The target is a 91-residue sequence from a UVR domain-containing protein of Verrucomicrobiota, possibly a single domain of that protein. The site is largely helical and runs from I40 to E78, mixing nonpolar residues such as I55, L60 and L70 with polar and charged ones such as E64, R67 and H68. The binder is a 117-residue nanobody, numbered sequentially rather than by an antibody scheme, and all edits are made in it. The structures and the changes in binding described here come from prediction, not measurement.

Target sequence: MKSAYELAMERMGEDGGSKPLTDVQKEKIAQVDSKYRAKIAERKIFLDKSLSEAIEKQDLEEAEKIRHQLADETVRLEEKAETEKEKVRNS

Starting design: QVQLQESGGGLVQPGGSLRLSCAASGSIFDINDMGWYRQAPGKQREPVAISYSNGLTLYAEPVKGRFTISRDNAQNKVYLQMNSLKPEDTAVYYCWLWQNEGLRESWGQGTQVTVSS

A model of the two together, with the target as the first chain:
């Protein structure tokens, strides 16, 4: 039979009362952020070269295709970063 | 957060003219690209005209010589003057903005342009 205290603690935990992040978790989250910022920067550098070439050729369709690719890849990488950080928070 | 509001769409006869306007508001950085896309029924959204931050303008081939993009950077507005309109120009026209800050694009809700006899 559970005490009133035990029931209260279960309800607080069930509502997502999260523990503060440890220093190890904070460091891992920072490493995930650094990893994905580098991936995004690498993609931007590569795609910006192709974008500049398309603009110089006055090829609007190609230029904007590359722009949307960069936008889509950035969002996808940011989503992956958030997923990895969530795993750290829940570890 | 950027909000884009288009205006100026409507019904026009072939050979007519329309001028679209778009006002951008919100967190807008000084260096940005603005432009217009369109989506006809059953087709993919396609670029029409883009005004790049460096002053260049590019047009889709079907609209070259008929459409002119311009912008007012002080008011964060972009315009599309559409002349010699054809039935194939019928589409929803979307205002679009790109900012290198965050590598993000923003879209308006669109304005209908219908070119019909």
């Amino acid at each position: 039979m559970k005490s009133a205290y035990e029931l209260a603690m279960e309800r607080m935990g069930e509502d997502g009362g999260s523990k503060p992040l440890t220093d190890v978790q904070k460091e891992k989250i920072a490493q995930v952020d650094s990893k994905y910022r580098a991936k995004i920067a690498e993609r931007k550098i590569f795609l910006d070269k192709s974008l500049s070439e398309a603009i110089e050729k006055q090829d609007l369709e190609e230029a904007e295709k590359i722009r949307h690719q960069l936008a889509d890849e950035t969002v996808r990488l940011e989503e992956k970063a958030e997923t990895e950080k969530e795993k750290v928070r829940n570890s | 957060q950027v909000q884009l509001q288009e205006s100026g769409g409507g019904l026009v006869q072939p050979g007519g003219s329309l001028r679209l306007s778009c006002a951008a508001s919100g967190s807008i950085f000084d260096i940005n690209d603005m432009g217009w896309y369109r989506q006809a029924p059953g087709k993919q959204r396609e670029p029409v005209a883009i005004s790049y931050s460096n002053g260049l303008t590019l047009y889709a081939e079907p609209v070259k010589g008929r459409f002119t993009i311009s912008r007012d950077n002080a008011q964060n507005k972009v315009y599309l003057q559409m002349n010699s309109l054809k039935p194939e120009d019928t589409a929803v026209y979307y205002c679009w903005l790109w900012q290198n800050e965050g590598l993000r694009e923003s879209w308006g809700q669109g304005t209908q342009v219908t070119v019909s006899s």

## Round 1: Y52L, Y59F and L103Q

Together, Y52L and Y59F in CDR2 and L103Q in CDR3 leave predicted affinity about level, and the starting sequence remains the working design. L52 keeps the tyrosine's contact with target I55 but cannot donate its hydrogen bond to E64. Position 59 only grazes target L60 either way, while Q103, like the leucine, lies against target K44, L70 and T74.

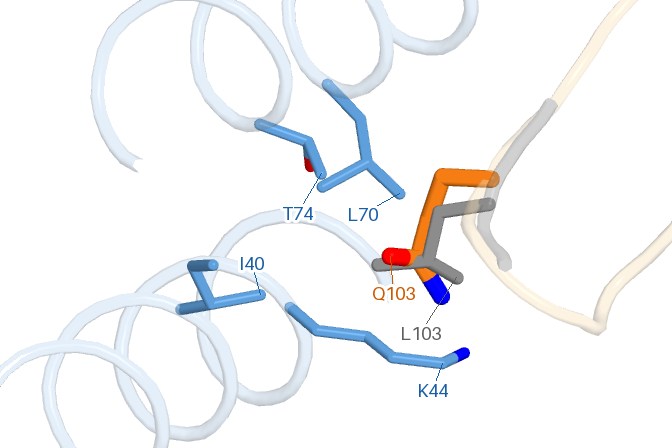
L103Q beside target I40, K44, L70 and T74, with the old side chain gray, the new one orange and target residues blue. Only one of the repeated predictions is pictured each time, with dashes for its possible hydrogen bonds; the description keeps to bonds found in a majority of the models.

## Round 2: L58V

L58V, in CDR2, ranks about the same and is not kept. The shorter valine still meets target Q58 and L60 but no longer reaches I55, and framework W107 loses contact with target H68. Neither loss appears costly.

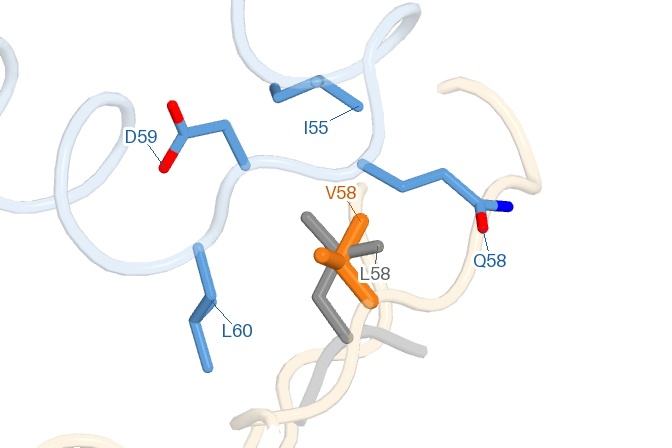
L58V with target I55, Q58, D59 and L60.

## Round 3: R104H

With R104H in CDR3, the score hardly moves, and the arginine stays. Its salt bridge to target E78 disappears, and histidine finds no stable partner. The ion pair therefore seems to contribute little, as is common where water competes for the charges.

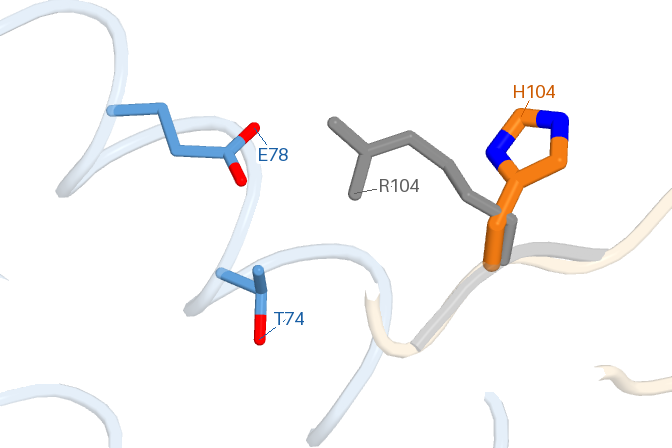
R104H near target T74 and E78.

## Round 4: I50Y

I50Y, in CDR2, is predicted to impair binding severely and is discarded. Isoleucine rests against target L60 and E64, whereas the tyrosine variant cannot be placed on the target with confidence. The ring may be too bulky for this space, although no reliable structure confirms it.

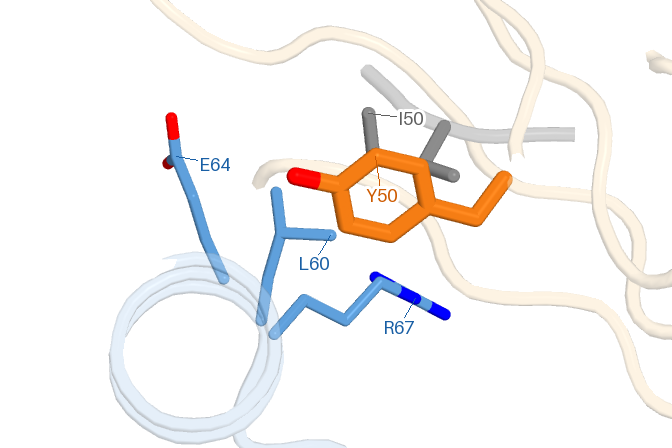
I50Y with target L60, E64 and R67.

## Round 5: L56W, L58A and W96L

The combination of L56W and L58A in CDR2 with W96L in CDR3 ranks lower and is dropped. W56 gains contact with target I55 and E56, but A58 retains only L60, and L96 gives up the tryptophan's packing against target R67. Trimming two large side chains may outweigh enlarging one, though their effects cannot be separated.

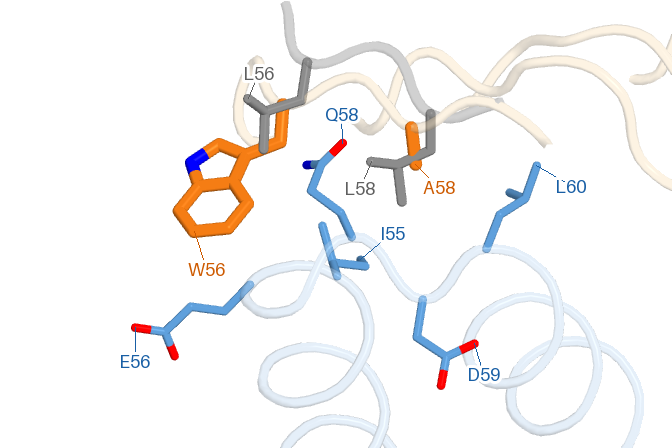
L58A and L56W with target I55, E56, Q58, D59 and L60.

## Round 6: L58I

L58I makes no appreciable difference to predicted binding, so leucine remains. Both isomers touch target I55, Q58 and L60. Together with the valine result, this suggests that the position is indifferent to the exact branching of an aliphatic side chain.

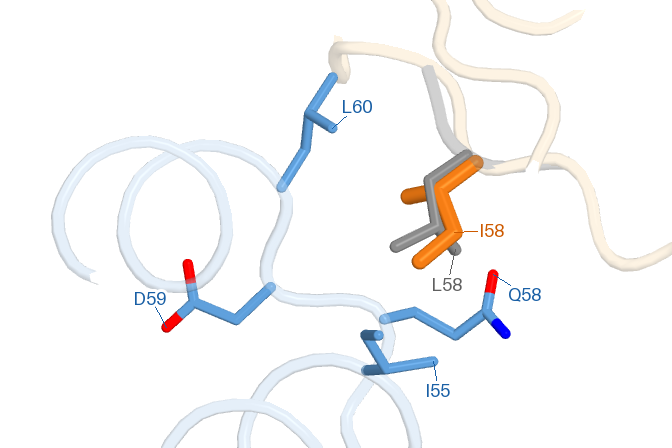
L58I beside target I55, Q58, D59 and L60.

## Round 7: L56V

Predicted affinity rises with L56V, which enters the working design. Leucine only brushes target I55, while the shorter, β-branched valine settles against it, probably making a closer hydrophobic fit. Elsewhere, binder W96 gains contact with target H68, and binder E105 comes near the like-charged target D72.

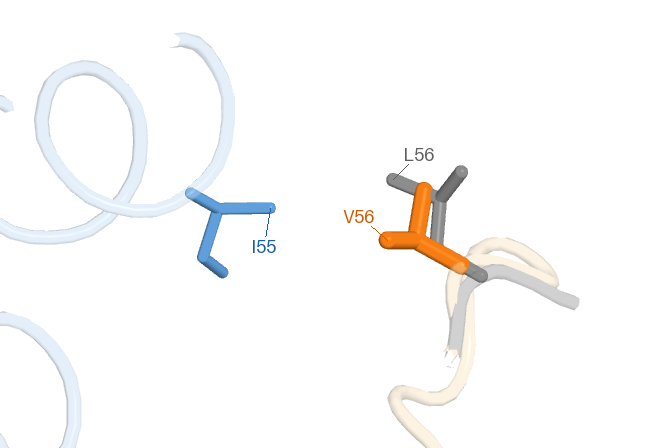
L56V next to target I55.

## Round 8: W98F

W98F, in CDR3, is superior by the score and is carried forward. Phenylalanine covers the same target residues as tryptophan: R67, L70 and A71. Binder W96 now also meets target E64, and R104 meets target V75, so the smaller ring may let the loop seat more closely.

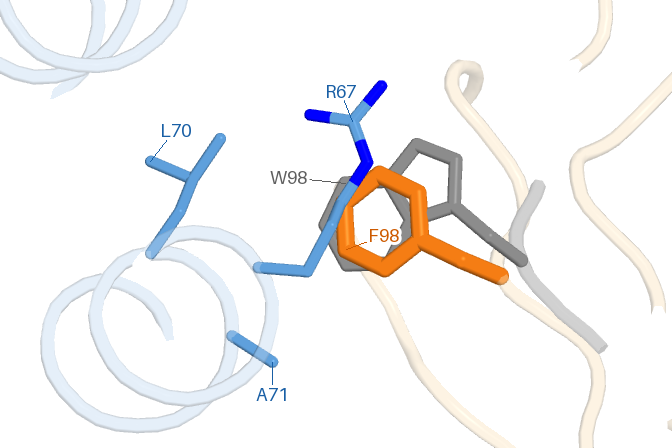
W98F with target R67, L70 and A71.

## Round 9: Y52G

Y52G makes the nanobody far less likely to bind, by the model, and is rejected. Glycine loses both the packing on target I55 and the hydrogen bond to E64, and binder V56 and L58 also leave I55. Since leucine was tolerated in round 1, the missing bulk, perhaps with added backbone flexibility, is a likelier cause than the missing hydrogen bond.

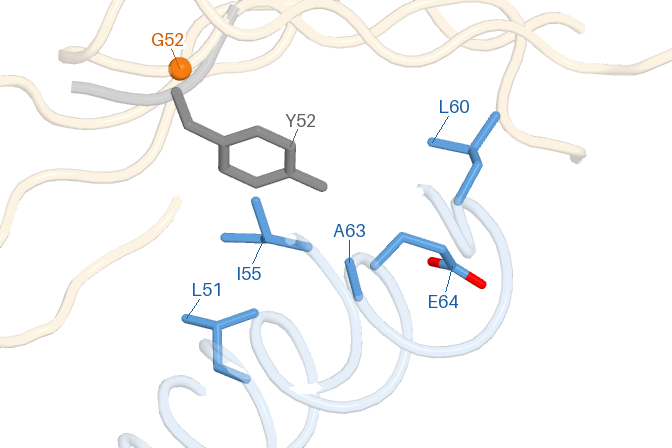
Y52G with target L51, I55, L60, A63 and E64.

## Round 10: D33S, I50P and F98S

A design carrying D33S in CDR1, I50P and F98S ranks much lower and is set aside. S33 loses the salt bridge to target R67, and S98 loses all the ring's contacts, although P50 still meets target L60 and E64. The pose shifts, and framework Y37 leaves target H68. No single edit can be assigned the blame.

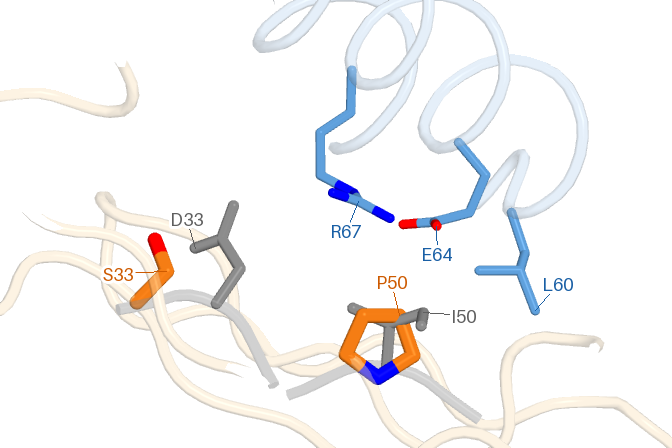
I50P and D33S with target L60, E64 and R67.

## Round 11: D33G, F98I and R104Y

When D33G, F98I and R104Y are combined, predicted affinity falls sharply, and none is retained. G33 and Y104 have no lasting contacts, removing the salt bridges to target R67 and E78, while I98 reaches only R67. Given round 3, the changes around R67 are more suspect than the loss at E78.

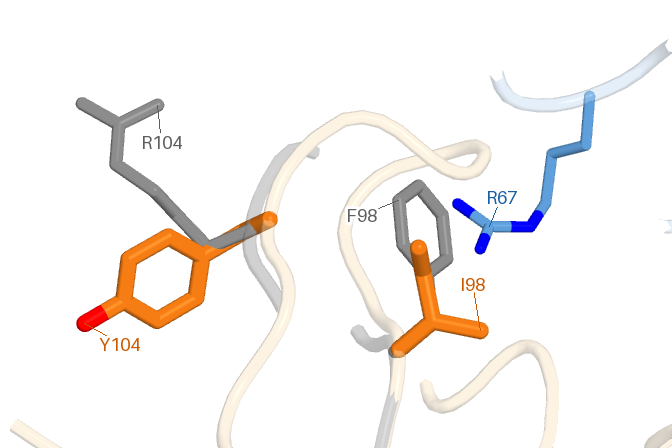
F98I and R104Y with target R67, the old binder overlaid on the new pose.

## Round 12: D33E

D33E ranks level with the working design, which keeps its aspartate. Glutamate preserves the salt bridge to target R67 and adds some packing against it. Either acid seems able to pair with this long, flexible arginine.

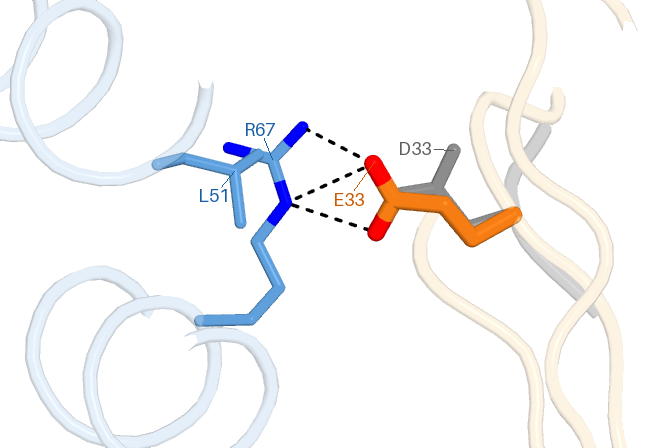
D33E near target L51 and R67.

## Round 13: N100Y

N100Y, in CDR3, is markedly inferior by the score and is not adopted. Asparagine scarcely reaches target R67, whereas tyrosine forms a hydrogen bond with it. However, the contacts of binder W96 with target E64 and of R104 with target V75 vanish. The ring may disturb the loop's seating, but these changes do not fully explain so large a drop.

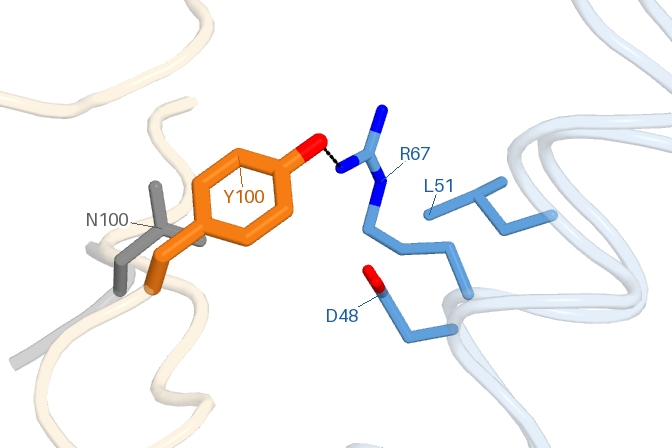
N100Y with target D48, L51 and R67.

## Round 14: F98Q

F98Q is predicted to impair binding greatly, so phenylalanine stays. Glutamine touches target R67 but not the nonpolar L70 and A71. Binder D33 also loses its salt bridge, and Y37 moves from target H68 to R67. This single edit suggests that an aromatic ring at 98 both covers the nonpolar patch and holds neighbouring contacts in place.

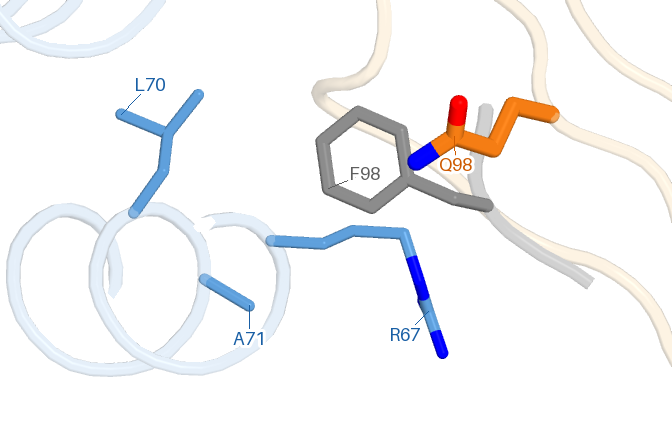
F98Q beside target R67, L70 and A71.

## Round 15: F29S, Y52W and E101A

With F29S in CDR1, Y52W and E101A in CDR3, the design ranks higher, and all three edits are kept. W52 gives up the hydrogen bond to target E64 but extends its packing from I55 alone to L51, I55, A63 and R67. Positions 29 and 101 have no persistent target contact before or after. The broader indole is thus a plausible source of the gain, though it is not tested alone.

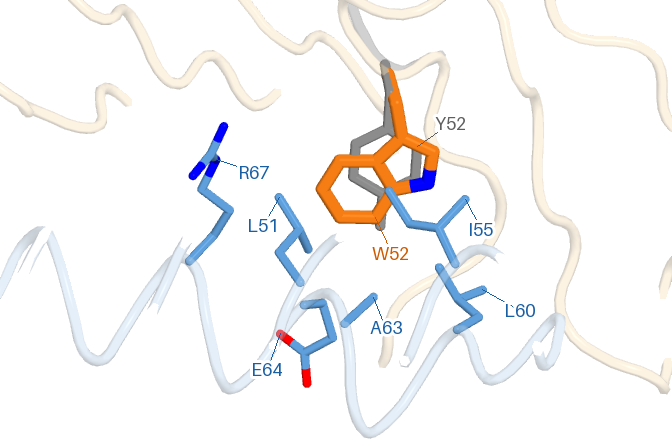
Y52W with target L51, I55, L60, A63, E64 and R67.

## Round 16: E105Y

Predicted affinity falls steeply with E105Y in CDR3, and the edit is discarded. Glutamate forms a hydrogen bond to target H68 and lies against H68 and A71. Tyrosine escapes the like charge of target D72, but bonds to target E64 instead and packs against R67 and H68. Binder V56, W96 and F98 each lose a contact, suggesting that the ring unsettles the wider interface.

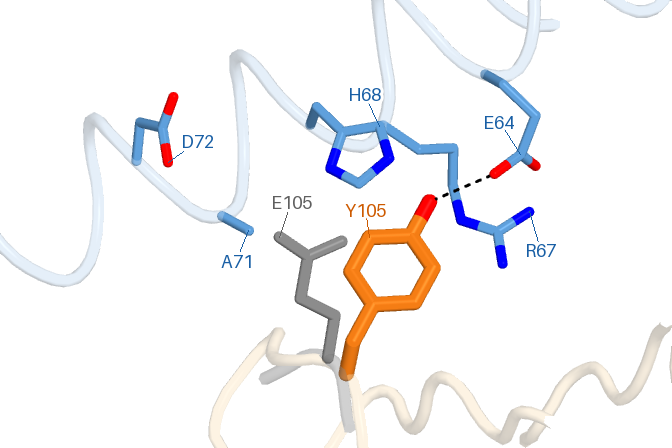
E105Y with target E64, R67, H68, A71 and D72.

## The resulting design

The best design overall carries F29S, Y52W, L56V, W98F and E101A. It ranks far above the start, and its interface is predicted with confidence.

Final sequence: QVQLQESGGGLVQPGGSLRLSCAASGSISDINDMGWYRQAPGKQREPVAISWSNGVTLYAEPVKGRFTISRDNAQNKVYLQMNSLKPEDTAVYYCWLFQNAGLRESWGQGTQVTVSS

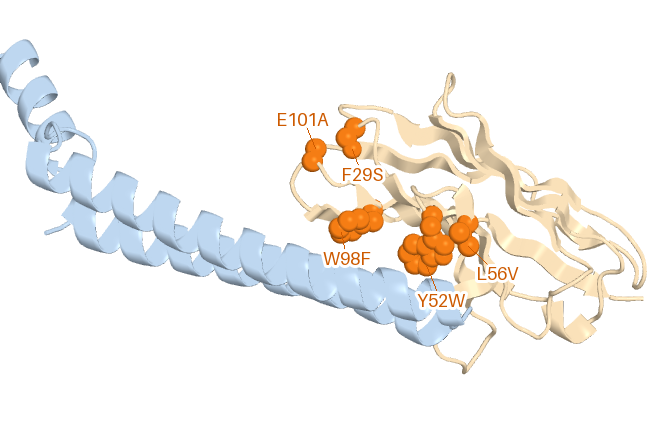
The whole final complex, with the target pale blue, the binder pale orange and side chains that differ from the start as orange spheres.

## What the target asks of a binder

The predictions favor nonpolar cover over two patches. Around target L51, I55 and L60, they favor a bulky residue at binder position 52, with tryptophan in the best design, supported by valine at 56, isoleucine at 50 and a branched aliphatic residue at 58. Over target R67, L70 and A71, they favor an aromatic at 98, with phenylalanine ahead of tryptophan.

Between the patches, the favored designs keep an acid at 33 paired with target R67, and binder Y37, W96 and E105 against target H68, although Y37 is never varied and W96 changes only in combination. The salt bridge to target E78 and the hydrogen bond from position 52 appear dispensable. The predictions disfavor glycine at 52, glutamine at 98 and tyrosine at 50, 100 or 105, even where the new ring brings a hydrogen bond of its own.